User: The target is a DUF7684 domain-containing protein from Burkholderiales: MSYSGKIVLFSASGYRPERDDVFLRDLLAARIELFCAVGVDAEKWEDALDWICIGEDELGEYVIVTTAHKDESLAEVVAFAEAFETRVPHSVQVVHR
The starting binder is a nanobody: QVQLQESGGGLVQAGGSLTLSCAVSGLDFSNALMGWFRQAPGKEREFVAAISITTGSIYYTDSVKGRFTISRDNAKNTVFLQMNSLKPEDTAVYYCAARAKVYYGGYSYYEPNLYWGQGTQVTVSS

Co-folded model of the target and the binder:
Amino acid sequence: MSYSGKIVLFSASGYRPERDDVFLRDLLAARIELFCAVGVDAEKWEDALDWICIGEDELGEYVIVTTAHKDESLAEVVAFAEAFETRVPHSVQVVHR
Amino acid sequence: QVQLQESGGGLVQAGGSLTLSCAVSGLDFSNALMGWFRQAPGKEREFVAAISITTGSIYYTDSVKGRFTISRDNAKNTVFLQMNSLKPEDTAVYYCAARAKVYYGGYSYYEPNLYWGQGTQVTVSS
């Protein structure tokens, strides 16, 4: 599956490394520009992708902008992501986990 | 100005232990992502361990799991790396690194820059 450069992750059940780290590594490999986490464990999702960026891509050579949205609805986070300025234009892609 | 000061490096025999410390000033430690990296002669700097001060989440590279432990003392704005069962392959300059998390209305994000310490030498003899 190809990923947009803007990902909004809606987390219904929380971050689980054994399930989710492959997905996060795929996002880094795709060189996405923005990752916005909303829902359960939003800050843990944010932290996990940051760790993968700095640990997998030595010295964090490629940096994904990561955000965690604890008190916002999915619709509010999508609007945030749509307005976020990236190097090239991207549509927002919502991923449910 | 953000400053990270490592200490605790030295010469140790294989199988031995060392504890590294990193004292942090100039950033809000309570909102930091803290990490350790190392660089052996002739190699690229590599990730070792990290701790999110806000969530308590901890991550290790595979080669150190079970041997190294990252921890913190929030009152002293300090992170530690306890290194046990040291091997000659662990010989490197160890660097502390930090990223600041910013809270912004209803969300948070990490600033893109990493801050780096000057490094402390760890040498493991056989």
Where do they meet?

Model: Mainly along a target helix bearing acidic E43, E46, D47 and D50 and hydrophobic W51 and I54, and a neighbouring target strand, V65 to H69. Numbering runs sequentially along each chain, not by an antibody scheme. Every structure here, and every gain, loss or tie, is computed rather than measured.

User: Each round mutates the working design, the best binder so far. Does S108Y help or hurt?

Model: It is predicted to hurt. S108 in CDR3 hydrogen-bonds to target E46 and pairs backbones with target A68. The variant has no reliable placement on the target, so its contacts are unknown. Losing serine's bond may be costly in this setting.

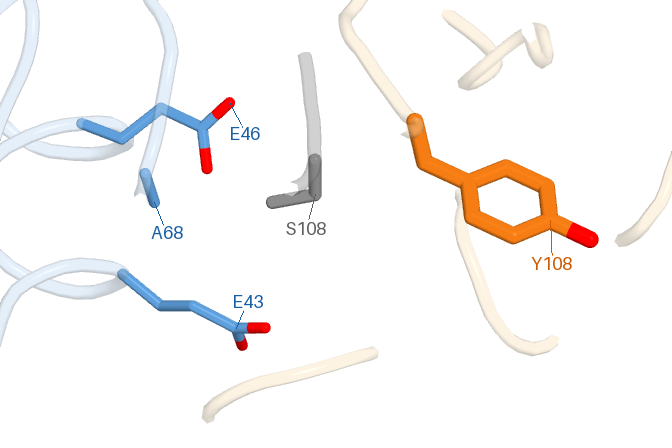
S108Y on the earlier pose near target E43, E46 and A68, with old side chains gray, new ones orange and target residues blue. The close-ups each come from a single predicted structure, whose polar contacts are dashed; a bond that most other predictions lack is treated as absent in the text.

User: With T54N, E111T and L114N, does the binder become less sticky?

Model: Yes, far less in the prediction. The binder's T54 in CDR2 grazes target E43, while in CDR3, E111 has no steady partner and L114 rests against target I54. No dependable complex emerges, and the cause is unclear.

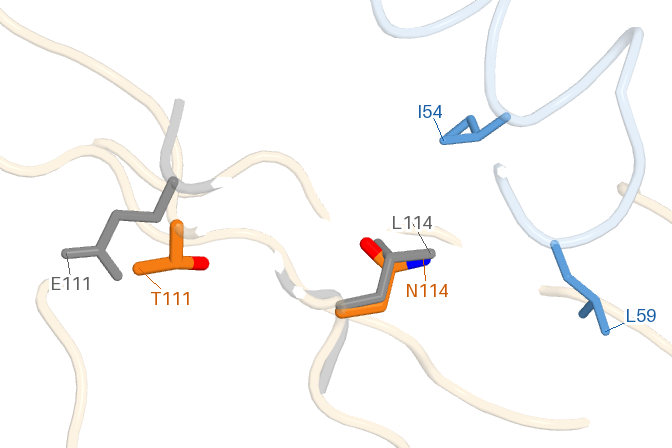
L114N and E111T on the earlier pose, with target I54 and L59.

User: Do L33Y, S52G and S108Y strengthen binding?

Model: No, predicted binding weakens. L33 in CDR1 lies against target W51, and S52 in CDR2 hydrogen-bonds to target D47. The new arrangement is uncertain, but tyrosine could crowd W51, and glycine has no hydroxyl for D47.

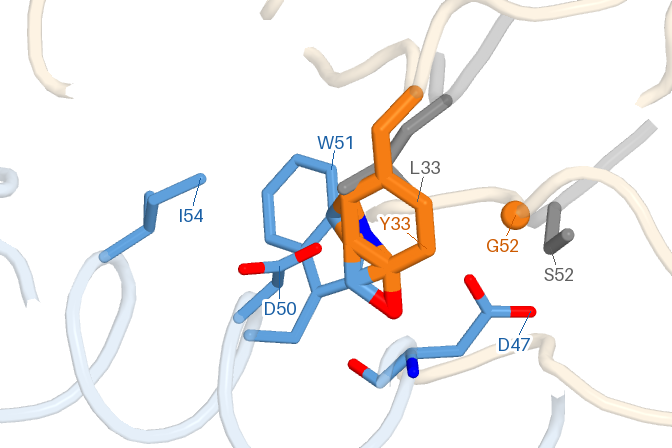
L33Y and S52G near target D47 and W51.

User: Do S57F, R99N and Y107T help or hurt?

Model: They hurt in the model, leaving the placement unresolved. S57 in CDR2 only brushes target K44. In CDR3, R99 forms a salt bridge with target D50, and Y107 covers target T67, H69 and F80. Losing that charge or that ring could be responsible.

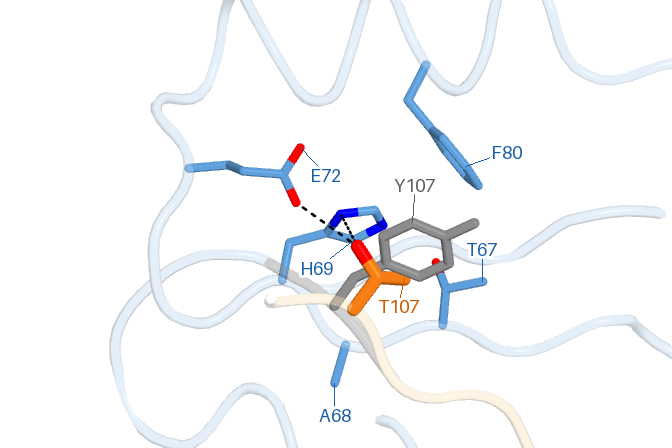
Y107T beside target T67, H69 and F80.

User: Do A50I, T55I and S57K make it less sticky?

Model: Yes, by prediction. In CDR2, A50 touches target W51, and T55 touches target E43 while hydrogen-bonding to target D47. Isoleucine adds bulk at one site and removes a hydroxyl at the other, and K57 might repel target K44. Without a trustworthy structure, these remain guesses.

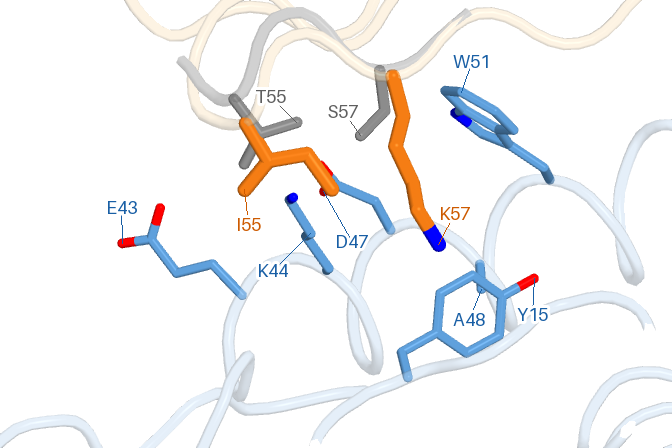
T55I and S57K on the earlier pose, near target E43, K44 and D47.

User: Do T55S, Y107L and S108Y strengthen binding?

Model: No, computed binding is far weaker, with no clear docking. Serine keeps T55's hydroxyl, but leucine lacks Y107's flat face for target H69 and F80. Changing it together with S108 may unsettle CDR3 along the target strand.

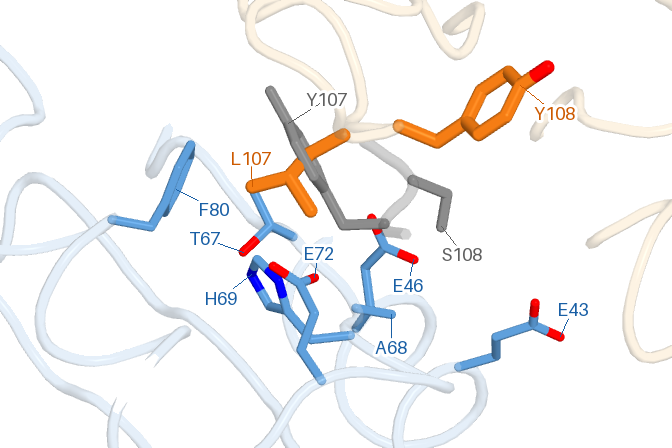
Y107L and S108Y with target E46, A68, H69 and F80.

User: Do T55K, K101R and Y107W help or hurt?

Model: They are expected to hurt. K101 in CDR3 forms salt bridges with target E43, E46 and D47. Arginine keeps the charge and tryptophan stays aromatic, yet the complex is poorly defined. All the replacements are larger, so fit may be the problem.

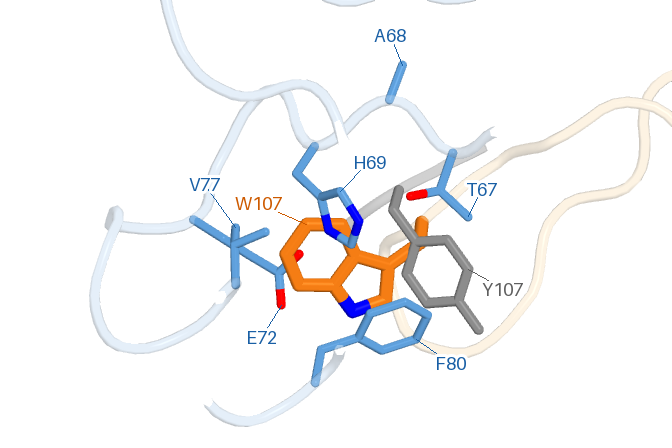
Y107W on the earlier pose, near target T67, H69 and F80.

User: With S52N, T54S and S57P, is it less sticky?

Model: Yes, in the model, and its position is uncertain. Asparagine may not reproduce S52's bond to target D47, and proline could distort CDR2.

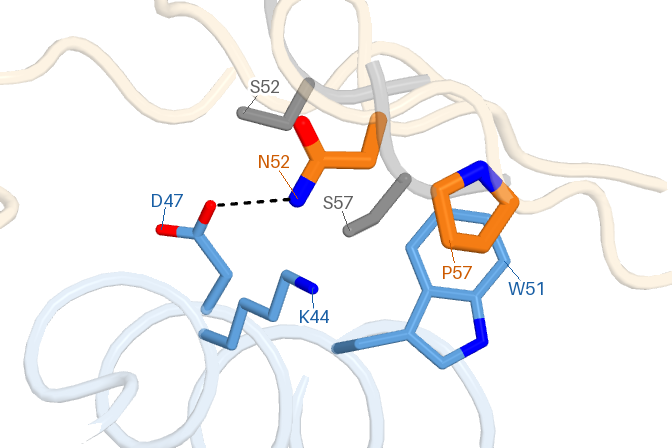
S52N and S57P near target K44, D47 and W51.

User: Do L33T, Y103R and Y110D strengthen binding?

Model: No, it is predicted to weaken, with no convincing pose. In CDR3, Y103 hydrogen-bonds to target E43, while Y110 lies across target E46, D47 and D50 and bonds to D47. Aspartate among those acids plausibly repels them, though it is not tested alone.

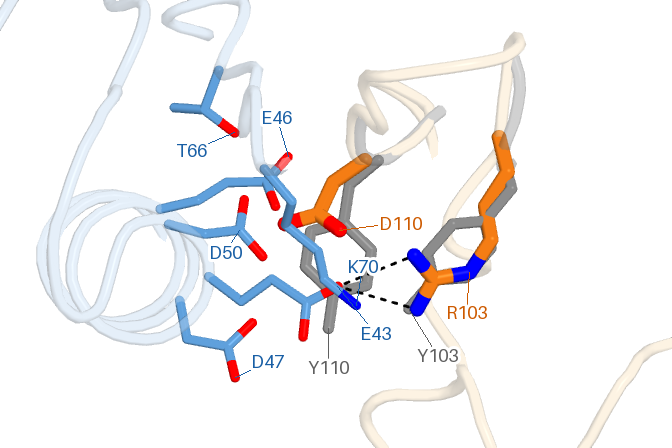
Y110D and Y103R with target E43, E46, D47 and D50.

User: Does R99W help or hurt?

Model: It hurts, as modelled. The new contacts are unresolved, but tryptophan cannot form a salt bridge with target D50, which suggests that arginine's charge matters.

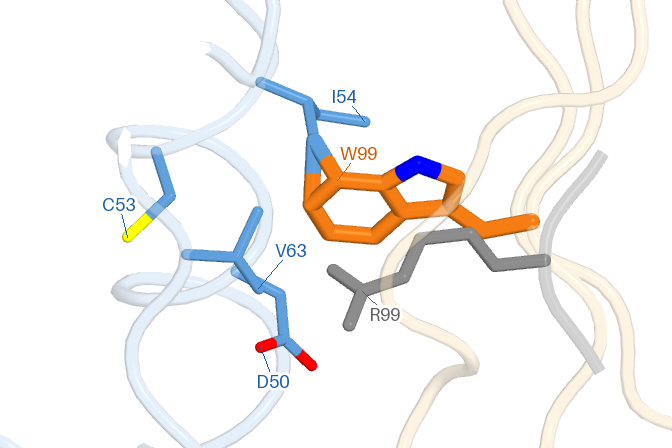
R99W near target D50 and I54.

User: Do L33I, Y109W and Y110G make it less sticky?

Model: Yes, the prediction is less sticky, without a settled complex. Y109 in CDR3 meets target T67 and bonds through its backbone to target E46. Tryptophan may fit poorly there, and glycine strips away Y110's ring and hydroxyl.

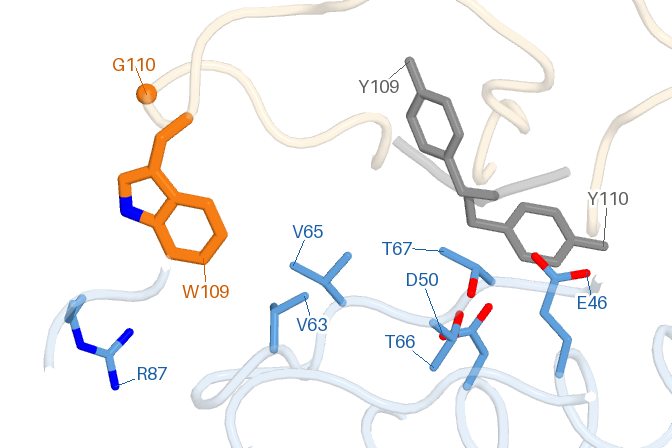
Y109W and Y110G on the earlier pose, near target E46, D50 and T67.

User: Do S30D, I58T and N113R strengthen binding?

Model: No, modelled binding weakens and the placement becomes unreliable. These positions, in CDR1, CDR2 and CDR3 respectively, have no steady target partners, so contacts do not explain it.

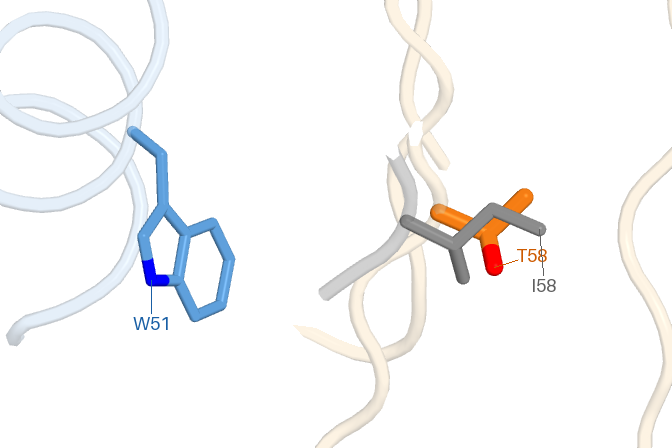
I58T with target W51.

User: Do L33T, I58R and Y109Q help or hurt?

Model: They are predicted to help, and they join the working design. T33 still meets target W51, and R58 has no steady partner. Q109 keeps the backbone bond to target E46 and now touches target V65 as well as T67, while the binder's K101 also nestles against E46. Flexible glutamine may suit the strand, but the credit cannot be divided.

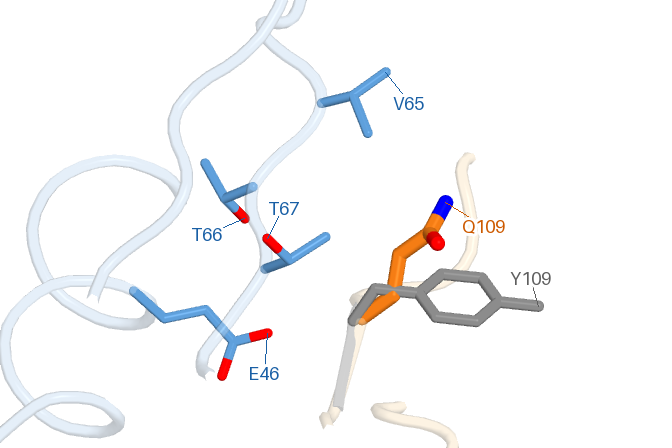
Y109Q with target E46, V65 and T67.

User: With T33L, T55S and Y103S, is it less sticky?

Model: Yes, by prediction, so the working design stays. T33L restores leucine beside target W51. The serines shorten side chains that touch target E43 and, for T55, K44. Reduced coverage may matter, but the variant's contacts are uncertain.

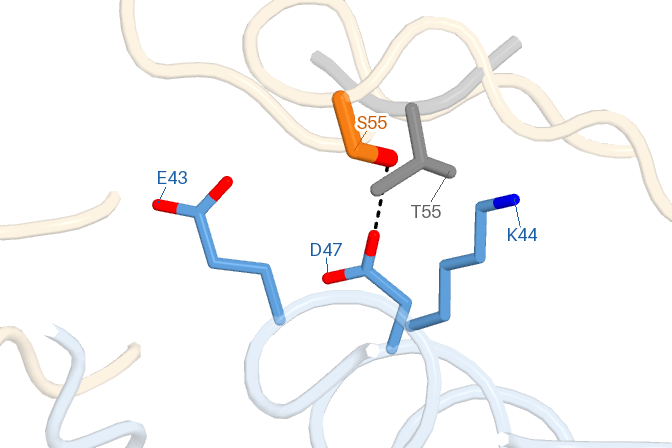
T55S near target E43, K44 and D47.

User: Do S52A, R99D and G106S strengthen binding?

Model: No, computed binding weakens. A52 touches target D47 but loses the hydrogen bond. S106 in CDR3 gains bonds to target E72 and the backbone of target K70, where glycine only skimmed the surface. D99, however, replaces the salt bridge to target D50 with like charges close together, a likely penalty given R99W's result.

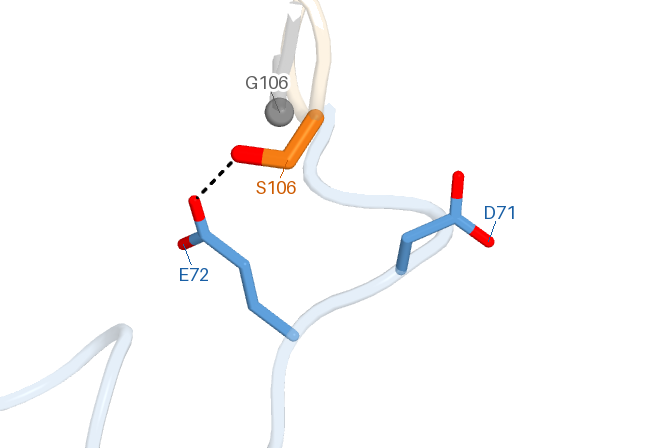
G106S near target D71 and E72.

User: Does L114S help or hurt?

Model: It helps greatly in the prediction and is carried forward. Leucine rested against target I54, which serine hardly reaches. Other contacts vanish too, including the bond from the binder's T55 to target D47, so contacts do not explain this gain. CDR3 may settle differently with a smaller residue.

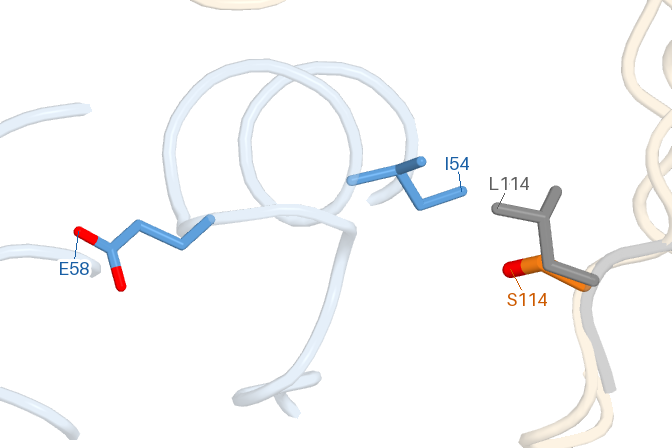
L114S near target I54 and E58.

User: Do I53M, G106K and S108Y make it less sticky?

Model: No, it is predicted to be far stickier, and all are kept. M53 in CDR2 has no steady partner. K106 pairs backbones with target K70 and lies against target E72, whose acidity may suit lysine. Y108 gives up the bond to target E46 but keeps backbone pairing with target A68 and adds contact with target E43 and K70. The binder's T54 gains a bond to E43, while its K101 loses the salt bridge to E46. S108Y hurt alone earlier, so either the setting changes its effect or its companions outweigh it.

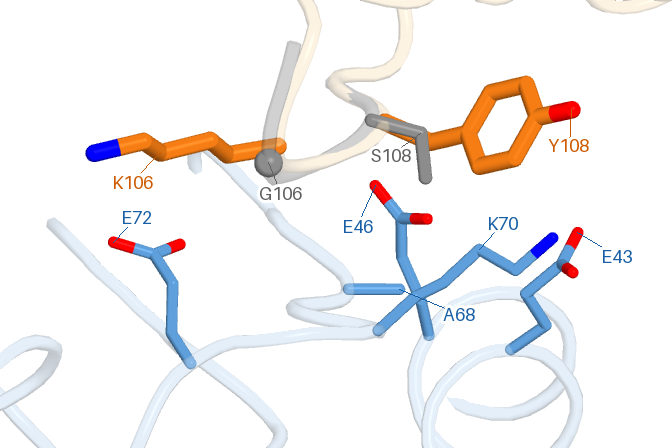
S108Y and G106K with target E43, A68, K70 and E72.

User: Does T54P strengthen binding?

Model: No, predicted binding is far weaker, with no credible pose. Proline removes the hydrogen bond to target E43 and constrains the CDR2 backbone, and either could be the cause.

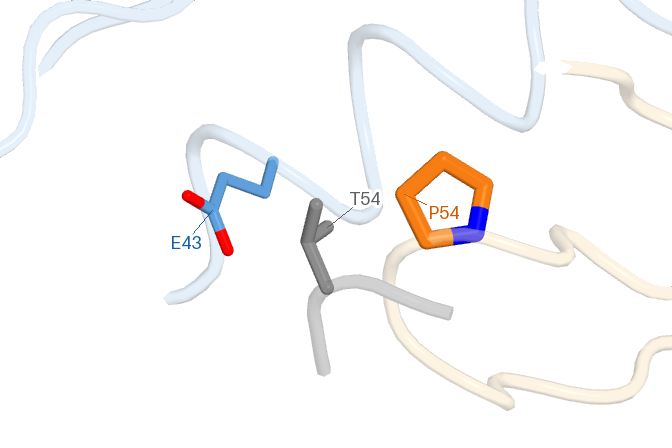
T54P beside target E43.

User: Which design comes out best?

Model: The one carrying L33T, I53M, I58R, G106K, S108Y, Y109Q and L114S. It is predicted to bind far better than the start, with a confidently modelled interface.

Its sequence is: QVQLQESGGGLVQAGGSLTLSCAVSGLDFSNATMGWFRQAPGKEREFVAAISMTTGSRYYTDSVKGRFTISRDNAKNTVFLQMNSLKPEDTAVYYCAARAKVYYGKYYQYEPNSYWGQGTQVTVSS

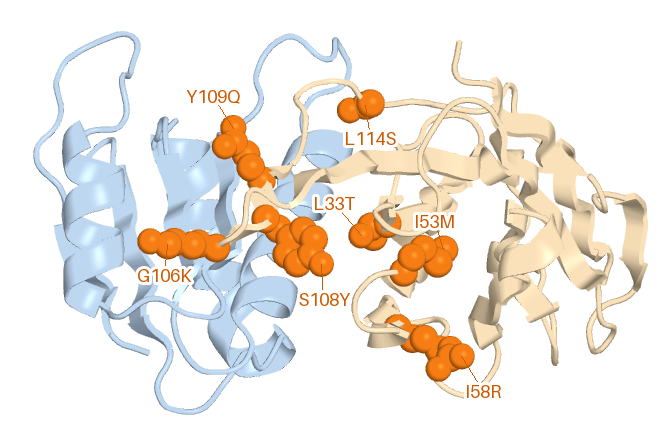
The final complex, with the target pale blue, the binder pale orange and mutated side chains as orange spheres.

User: What does this target want from a binder?

Model: The predictions favor positive and hydrogen-bonding side chains against the target's acidic helix: binder R99 at D50, K101 at E43 and D47, T54 at E43, and Y59 and Y110 at D47. Target W51 is enclosed by the binder's small T33, A50 and A97 and aromatic framework residues F37 and F47.

Along the target strand and adjoining loop, they favor backbone pairing from binder K106, Y108 and Y110, with Y107's ring over target H69 and F80 and Q109 against target V65 and T67. Serine beats leucine at binder position 114.

They disfavor tryptophan at binder position 99 and proline at 54. Acids at 99 or 110 and replacements for Y107 also look unfavorable, though that evidence comes only from combined mutations.